Review of a minibinder against an Absicoccus SseB family protein

Target, an SseB family protein from Absicoccus (possibly a single domain): MLRAVWLFFTRRVMSLTNQIQSYMQEPTKTKLADTLILLCQNSLWMPMTILPKSGIKKVPDELIKGDRSYIPLFTDRKEIKDAYYNEFFWVRVSLPDLVDQYDAFVIDPFTTNFVIEKDLIEVIRQSRKEE

Starting binder, 85 residues: MKKKRPLSEVELQWRTLMGAANNPDREEEFEEKARQNPELARQKRKTGDAEEAVIGYFKELFRRNPQAARELFDGDEAEIEEFLR

The starting binder met the site in three areas. Its N-terminal loop ran along the target strand at L63 to K65. Its first helix and the following loop covered target I50, P52 and F89 and reached the acidic D61 and E87. Its later helices gathered around target I50 to K58.

All structures and effects described here came from computing and comparing predicted interfaces, and none was measured. Each mutant was built on the current lead, meaning the best design up to that point, and was judged against it.

1. R26A/E51I ranked lower than the starting design. Binder R26 had hydrogen-bonded to the backbone of target N86 and F88, while binder E51 had rested on target I50 and formed a salt bridge with target K58. Neither nonpolar replacement held a steady contact. Binder I55 also lost target I56, and binder F83 lost target P52. The missing polar bonds probably mattered, but the cost could not be divided between the substitutions.

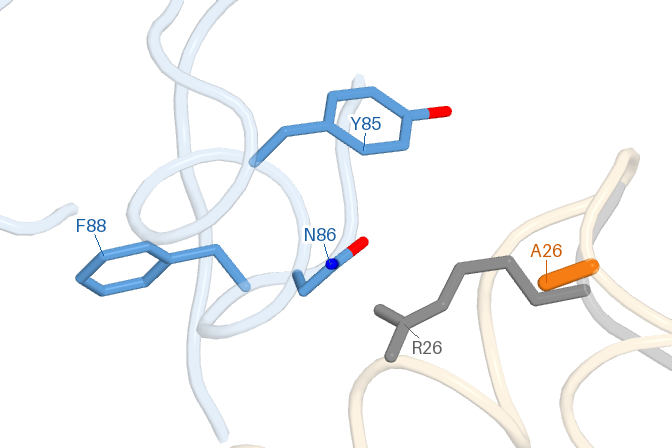
Binder R26A, with the old side chain in gray, the new one in orange, and target Y85, N86 and F88 in blue. The close-ups each come from a single predicted structure, whose polar contacts are dashed; the text goes by what most predictions agree on, which may be fewer bonds.

2. With L12N, predicted affinity decreased sharply. Binder L12, in helix 1, had only grazed target E87, and the mutant could not be placed on the target with confidence, so the contacts offered no explanation. Asparagine is polar and a poor helix former, and may have unsettled the helix.

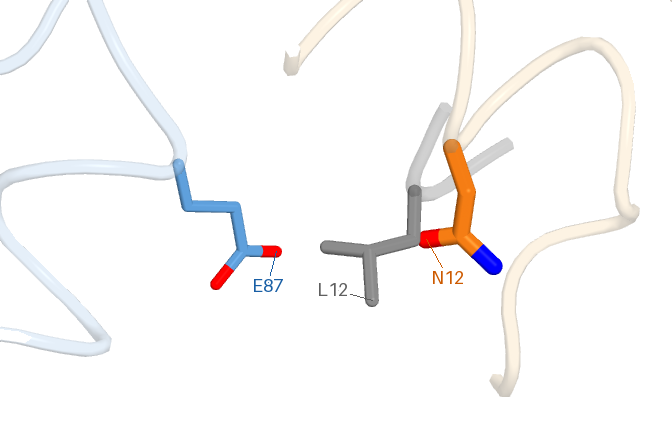
Binder L12N beside target E87.

3. N23L was expected to hurt considerably. In the binder loop after helix 1, leucine lay against target F89, as asparagine had. Elsewhere, binder R15 lost its salt bridge with target E87 and binder M1 left target P109, although binder K3, K4 and N22 gained contacts. The hydrophobic side chain may have shifted the binder into a poorer overall fit.

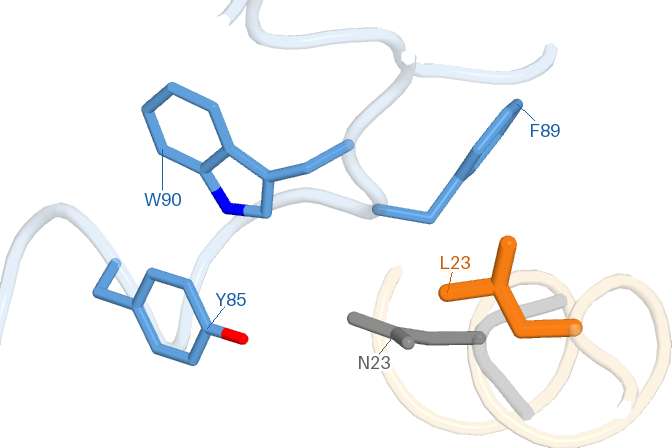
Binder N23L with target Y85, F89 and W90.

4. T16I/L72M ranked higher and became the current lead. Binder position 16 stayed at the fringe of target N86 and E87, and binder M72 in helix 5 sat against target P52, as leucine had. Binder M1 lost target P109, so the contacts did not explain the gain. Flexible methionine may have fitted the proline ring better, but neither substitution was tested alone.

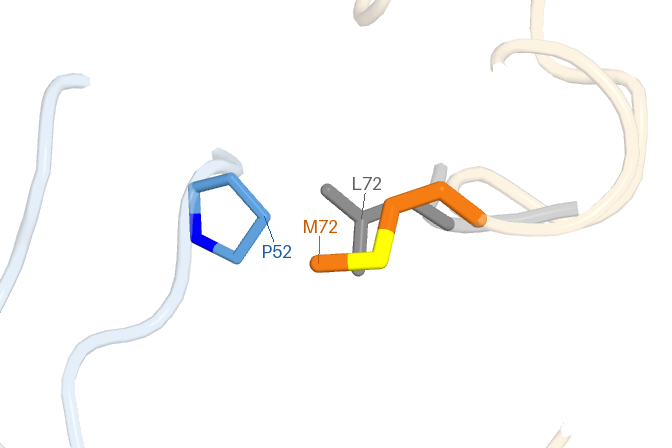
Binder L72M next to target P52.

5. Predicted affinity decreased with R15H/G19A. Binder R15 in helix 1 had lain against target E87 and F88, forming a salt bridge with the glutamate. The shorter, mostly neutral histidine hydrogen-bonded to target T49 instead. Binder A19 settled against target F88 and binder M1 gained target I64, but these additions apparently failed to make up for the lost charge pair.

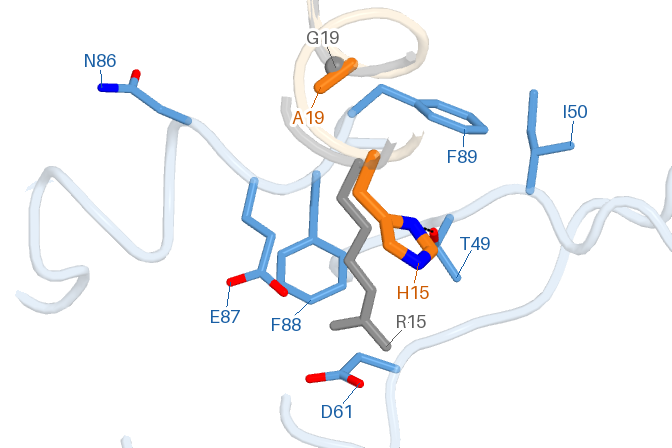
Binder R15H/G19A among target T49, D61, E87, F88 and F89.

6. K3R increased predicted affinity and was carried forward alongside T16I/L72M. In the binder's N-terminal loop, both lysine and arginine formed a salt bridge with target E87. No new partner appeared, so the benefit may have come from geometry, since arginine's broad guanidinium group can engage a carboxylate more fully than lysine's amine.

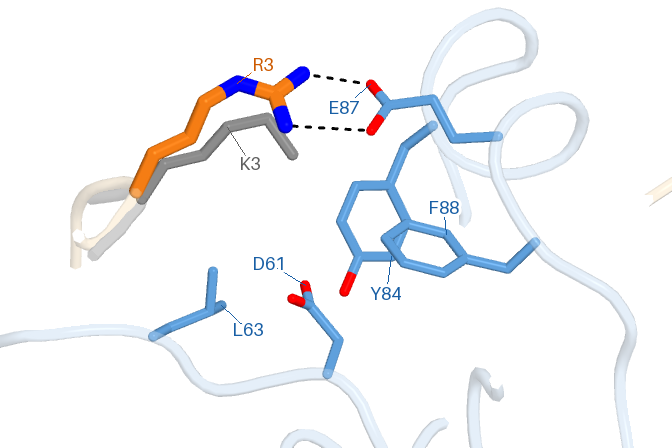
Binder K3R near target D61, Y84, E87 and F88.

7. N22T/F73W ranked far below the current lead. Binder T22 kept the contact with target F89. In helix 5, binder F73 had touched target P52 and K53, whereas tryptophan stayed on P52, hydrogen-bonded to its backbone and left K53. Binder E51 also lost its salt bridge with target K58. The larger ring may have crowded the target loop, or the branched threonine may have strained helix 1.

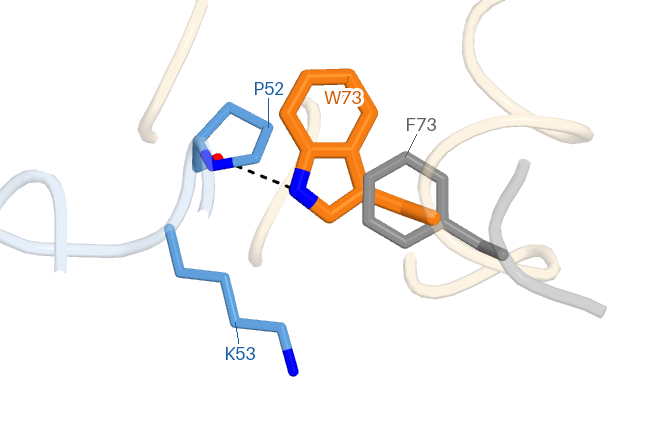
Binder F73W with target P52 and K53.

8. A large decrease in predicted affinity followed W14F/I16V. Binder W14 in helix 1 had spanned target I50 and P52 and hydrogen-bonded to the I50 backbone. Phenylalanine, which lacks the indole NH, retained only P52. Binder R15 also lost target F88, and binder E79 lost its bond to the backbone of target S54. Binder position 16 remained peripheral, making W14F the likelier cause, though it was not isolated.

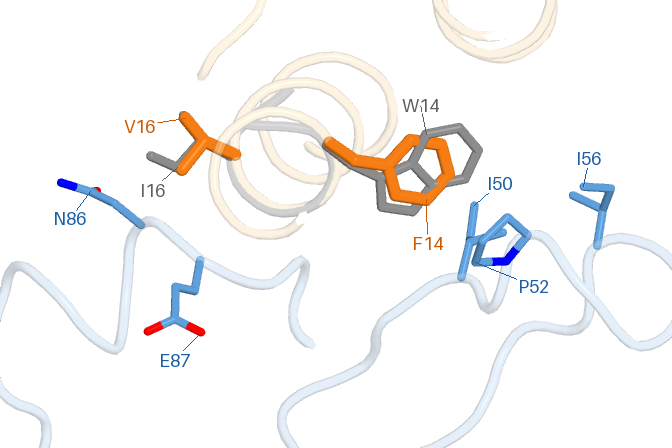
Binder W14F/I16V with target I50, P52, N86 and E87.

9. R3E was expected to hurt. The salt bridge from binder R3 to target E87 disappeared, and the new glutamate put a negative charge near target D61 and E87. Together with K3R, this ordered the position as arginine first, with lysine and glutamate each below it, and suggested that the acidic patch preferred a well-placed positive charge.

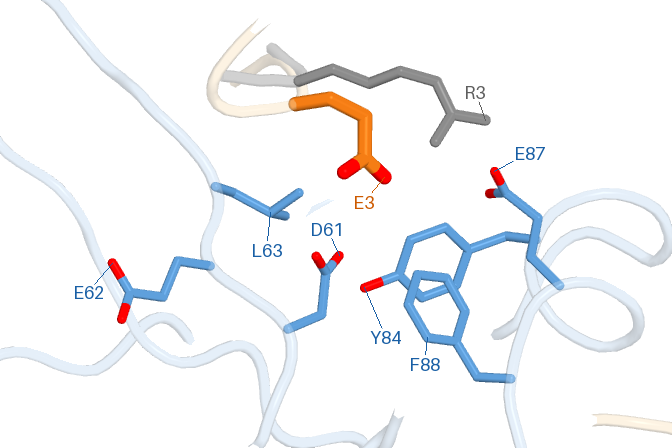
Binder R3E near target D61, E62, Y84 and E87.

10. L12H/R15N ranked much lower. Binder H12 leaned on target E87, as leucine did in the current lead, but binder N15 scarcely reached target T49 and E87, giving up the salt bridge and the contact with target F88. Binder E51 lost target I50. New contacts from binder R3 to target D61 and F88, and from binder M1 to target I64, did not compensate. Losing arginine was a plausible cause, although L12N had shown that position 12 could also be sensitive.

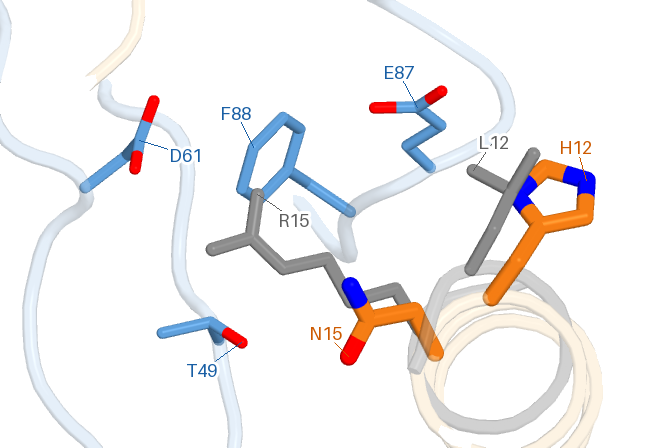
Binder L12H/R15N with target T49, D61, E87 and F88.

11. N23S/D74L was expected to help, and both substitutions joined the current lead. Binder S23 only skimmed target F88 and F89, where asparagine had rested against F89. Binder loop residue 74 went from a marginal contact with target K53 to no stable one. Reduced contact did not explain the gain. A preference for a small residue at position 23 would also fit N23L, but D74L could have been responsible.

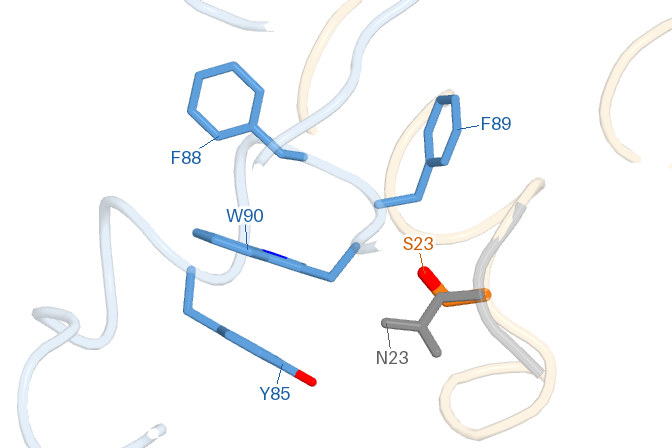
Binder N23S beside target Y85, F88, F89 and W90.

12. E79D/E82D left predicted affinity about the same and was not kept. Both substitutions shortened acidic side chains in binder helix 6. Binder D79 largely withdrew from target K53, and binder D82 still touched target S54 but lacked the hydrogen bond that E82 had made. These interactions appeared to contribute little.

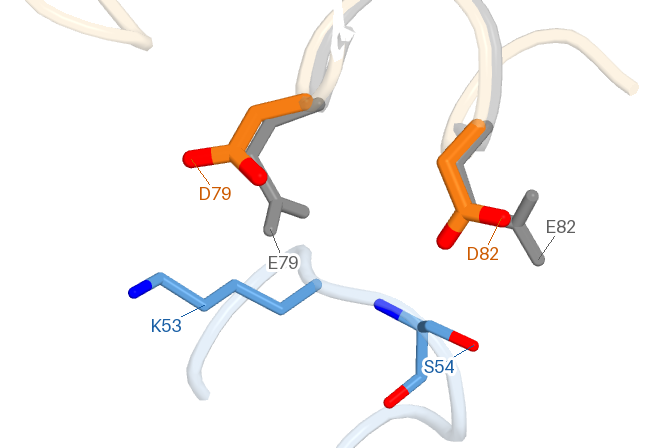
Binder E79D/E82D with target K53 and S54.

13. K4H ranked about level with the current lead, which stayed in place. Binder K4, in the N-terminal loop, had lain against target E62 and I64 and formed a salt bridge with E62. Histidine kept I64 and hydrogen-bonded to target S69, so one polar interaction may have offset the loss of another.

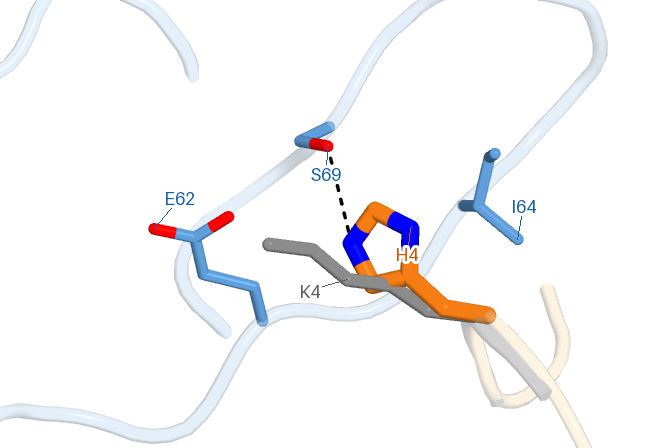
Binder K4H among target E62, I64 and S69.

14. Predicted affinity decreased steeply for R15Y/N22F. Binder Y15 touched target T49, E87 and F88 but could not reproduce arginine's salt bridges with target D61 and E87. Binder F22 extended beyond target F89 to I50 and K58. Among other shifts, binder K4 lost its salt bridge with target E62, and binder M1 exchanged target P109 for I64. Broader aromatic contact seemed a poor trade for charge pairing, though the bulk of F22 may also have interfered.

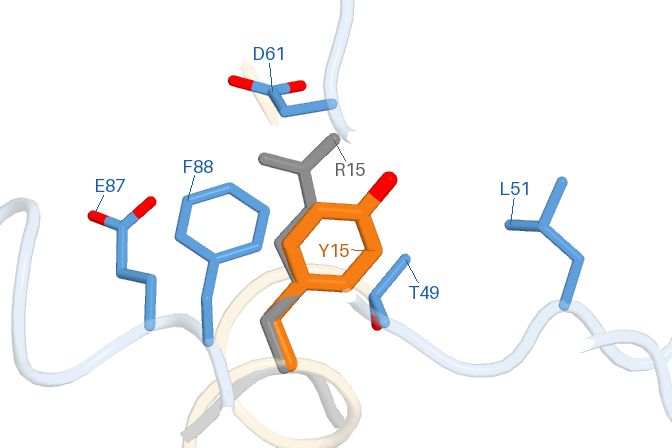
Binder R15Y with target T49, D61, E87 and F88.

15. L7N/I16Q was expected to make little difference and was not adopted. Binder N7, in the N-terminal loop, hydrogen-bonded to target E87, which leucine had only brushed. Binder Q16 stayed at the margin of target N86 and E87. Binder R3 gained target Y84, while binder K4 lost its salt bridge with target E62. The gains and losses may have cancelled.

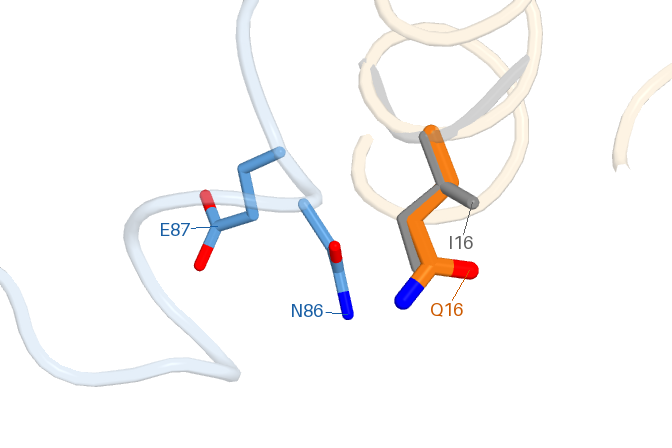
Binder I16Q near target N86 and E87.

16. With E79A, the ranking was essentially unchanged, and the current lead kept glutamate. Alanine in binder helix 6 still touched target K53, and binder D76 formed a salt bridge with that lysine. Either the charge at position 79 was dispensable or the nearby aspartate covered for it.

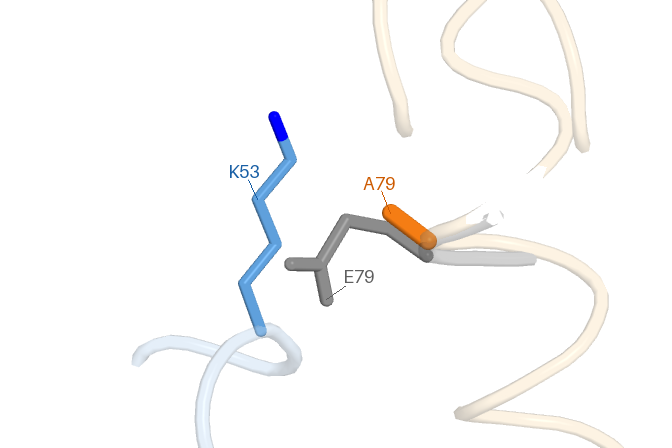
Binder E79A beside target K53.

17. E79Q had no appreciable effect on predicted affinity and was not retained. The binder's neutral glutamine rested against target K53 much as glutamate had. In line with the aspartate and alanine mutants, this suggested that neither charge nor length mattered much here.

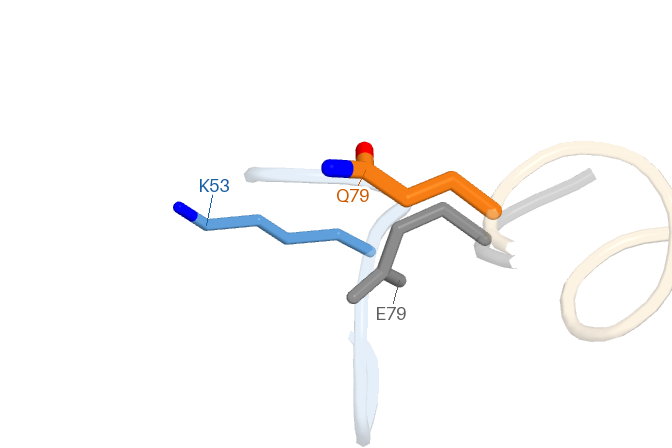
Binder E79Q beside target K53.

The best design overall was mutant 11, which carried K3R/T16I/N23S/L72M/D74L. It ranked far higher than the starting design, and its interface was predicted with confidence.

Final binder: MKRKRPLSEVELQWRILMGAANSPDREEEFEEKARQNPELARQKRKTGDAEEAVIGYFKELFRRNPQAAREMFLGDEAEIEEFLR

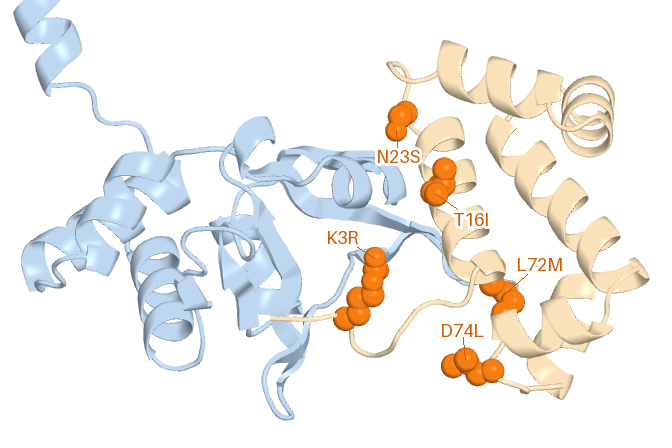
The whole final complex, with the target in pale blue, the binder in pale orange and the side chains that differ from the start as orange spheres.

The predictions favored long, positively charged side chains facing target D61 and E87, with arginine the best residue tried at binder positions 3 and 15. They also favored a hydrophobic surface over target I50 and P52, supplied by binder W14, M18, M72, F73 and F83, with the tryptophan adding a hydrogen bond to the target backbone. The evidence for R3 came from single substitutions, whereas that for W14, R15, M72 and F73 came from pairs, and M18 and F83 were never varied.

Around this core, binder M1 lay among target L63, Y70 and V106, and binder K2 paired backbone to backbone with target I64, although neither position was varied. The higher-ranking designs kept binder L12 in helix 1, N22 against target F89, and R26 bonded to the backbone of target N86 and F88. A small polar residue appeared to suit binder position 23. Binder positions 4, 7, 16, 79 and 82 tolerated some change.

The predictions disfavored negative charge at binder position 3, asparagine at 12 and leucine at 23. Every mutant that replaced binder W14, R15, N22, R26 or F73 also ranked lower, though each carried a second substitution. Added contact alone was a poor guide: mutants that gained contacts while breaking the salt bridge from binder R15 to target E87 consistently lost predicted affinity.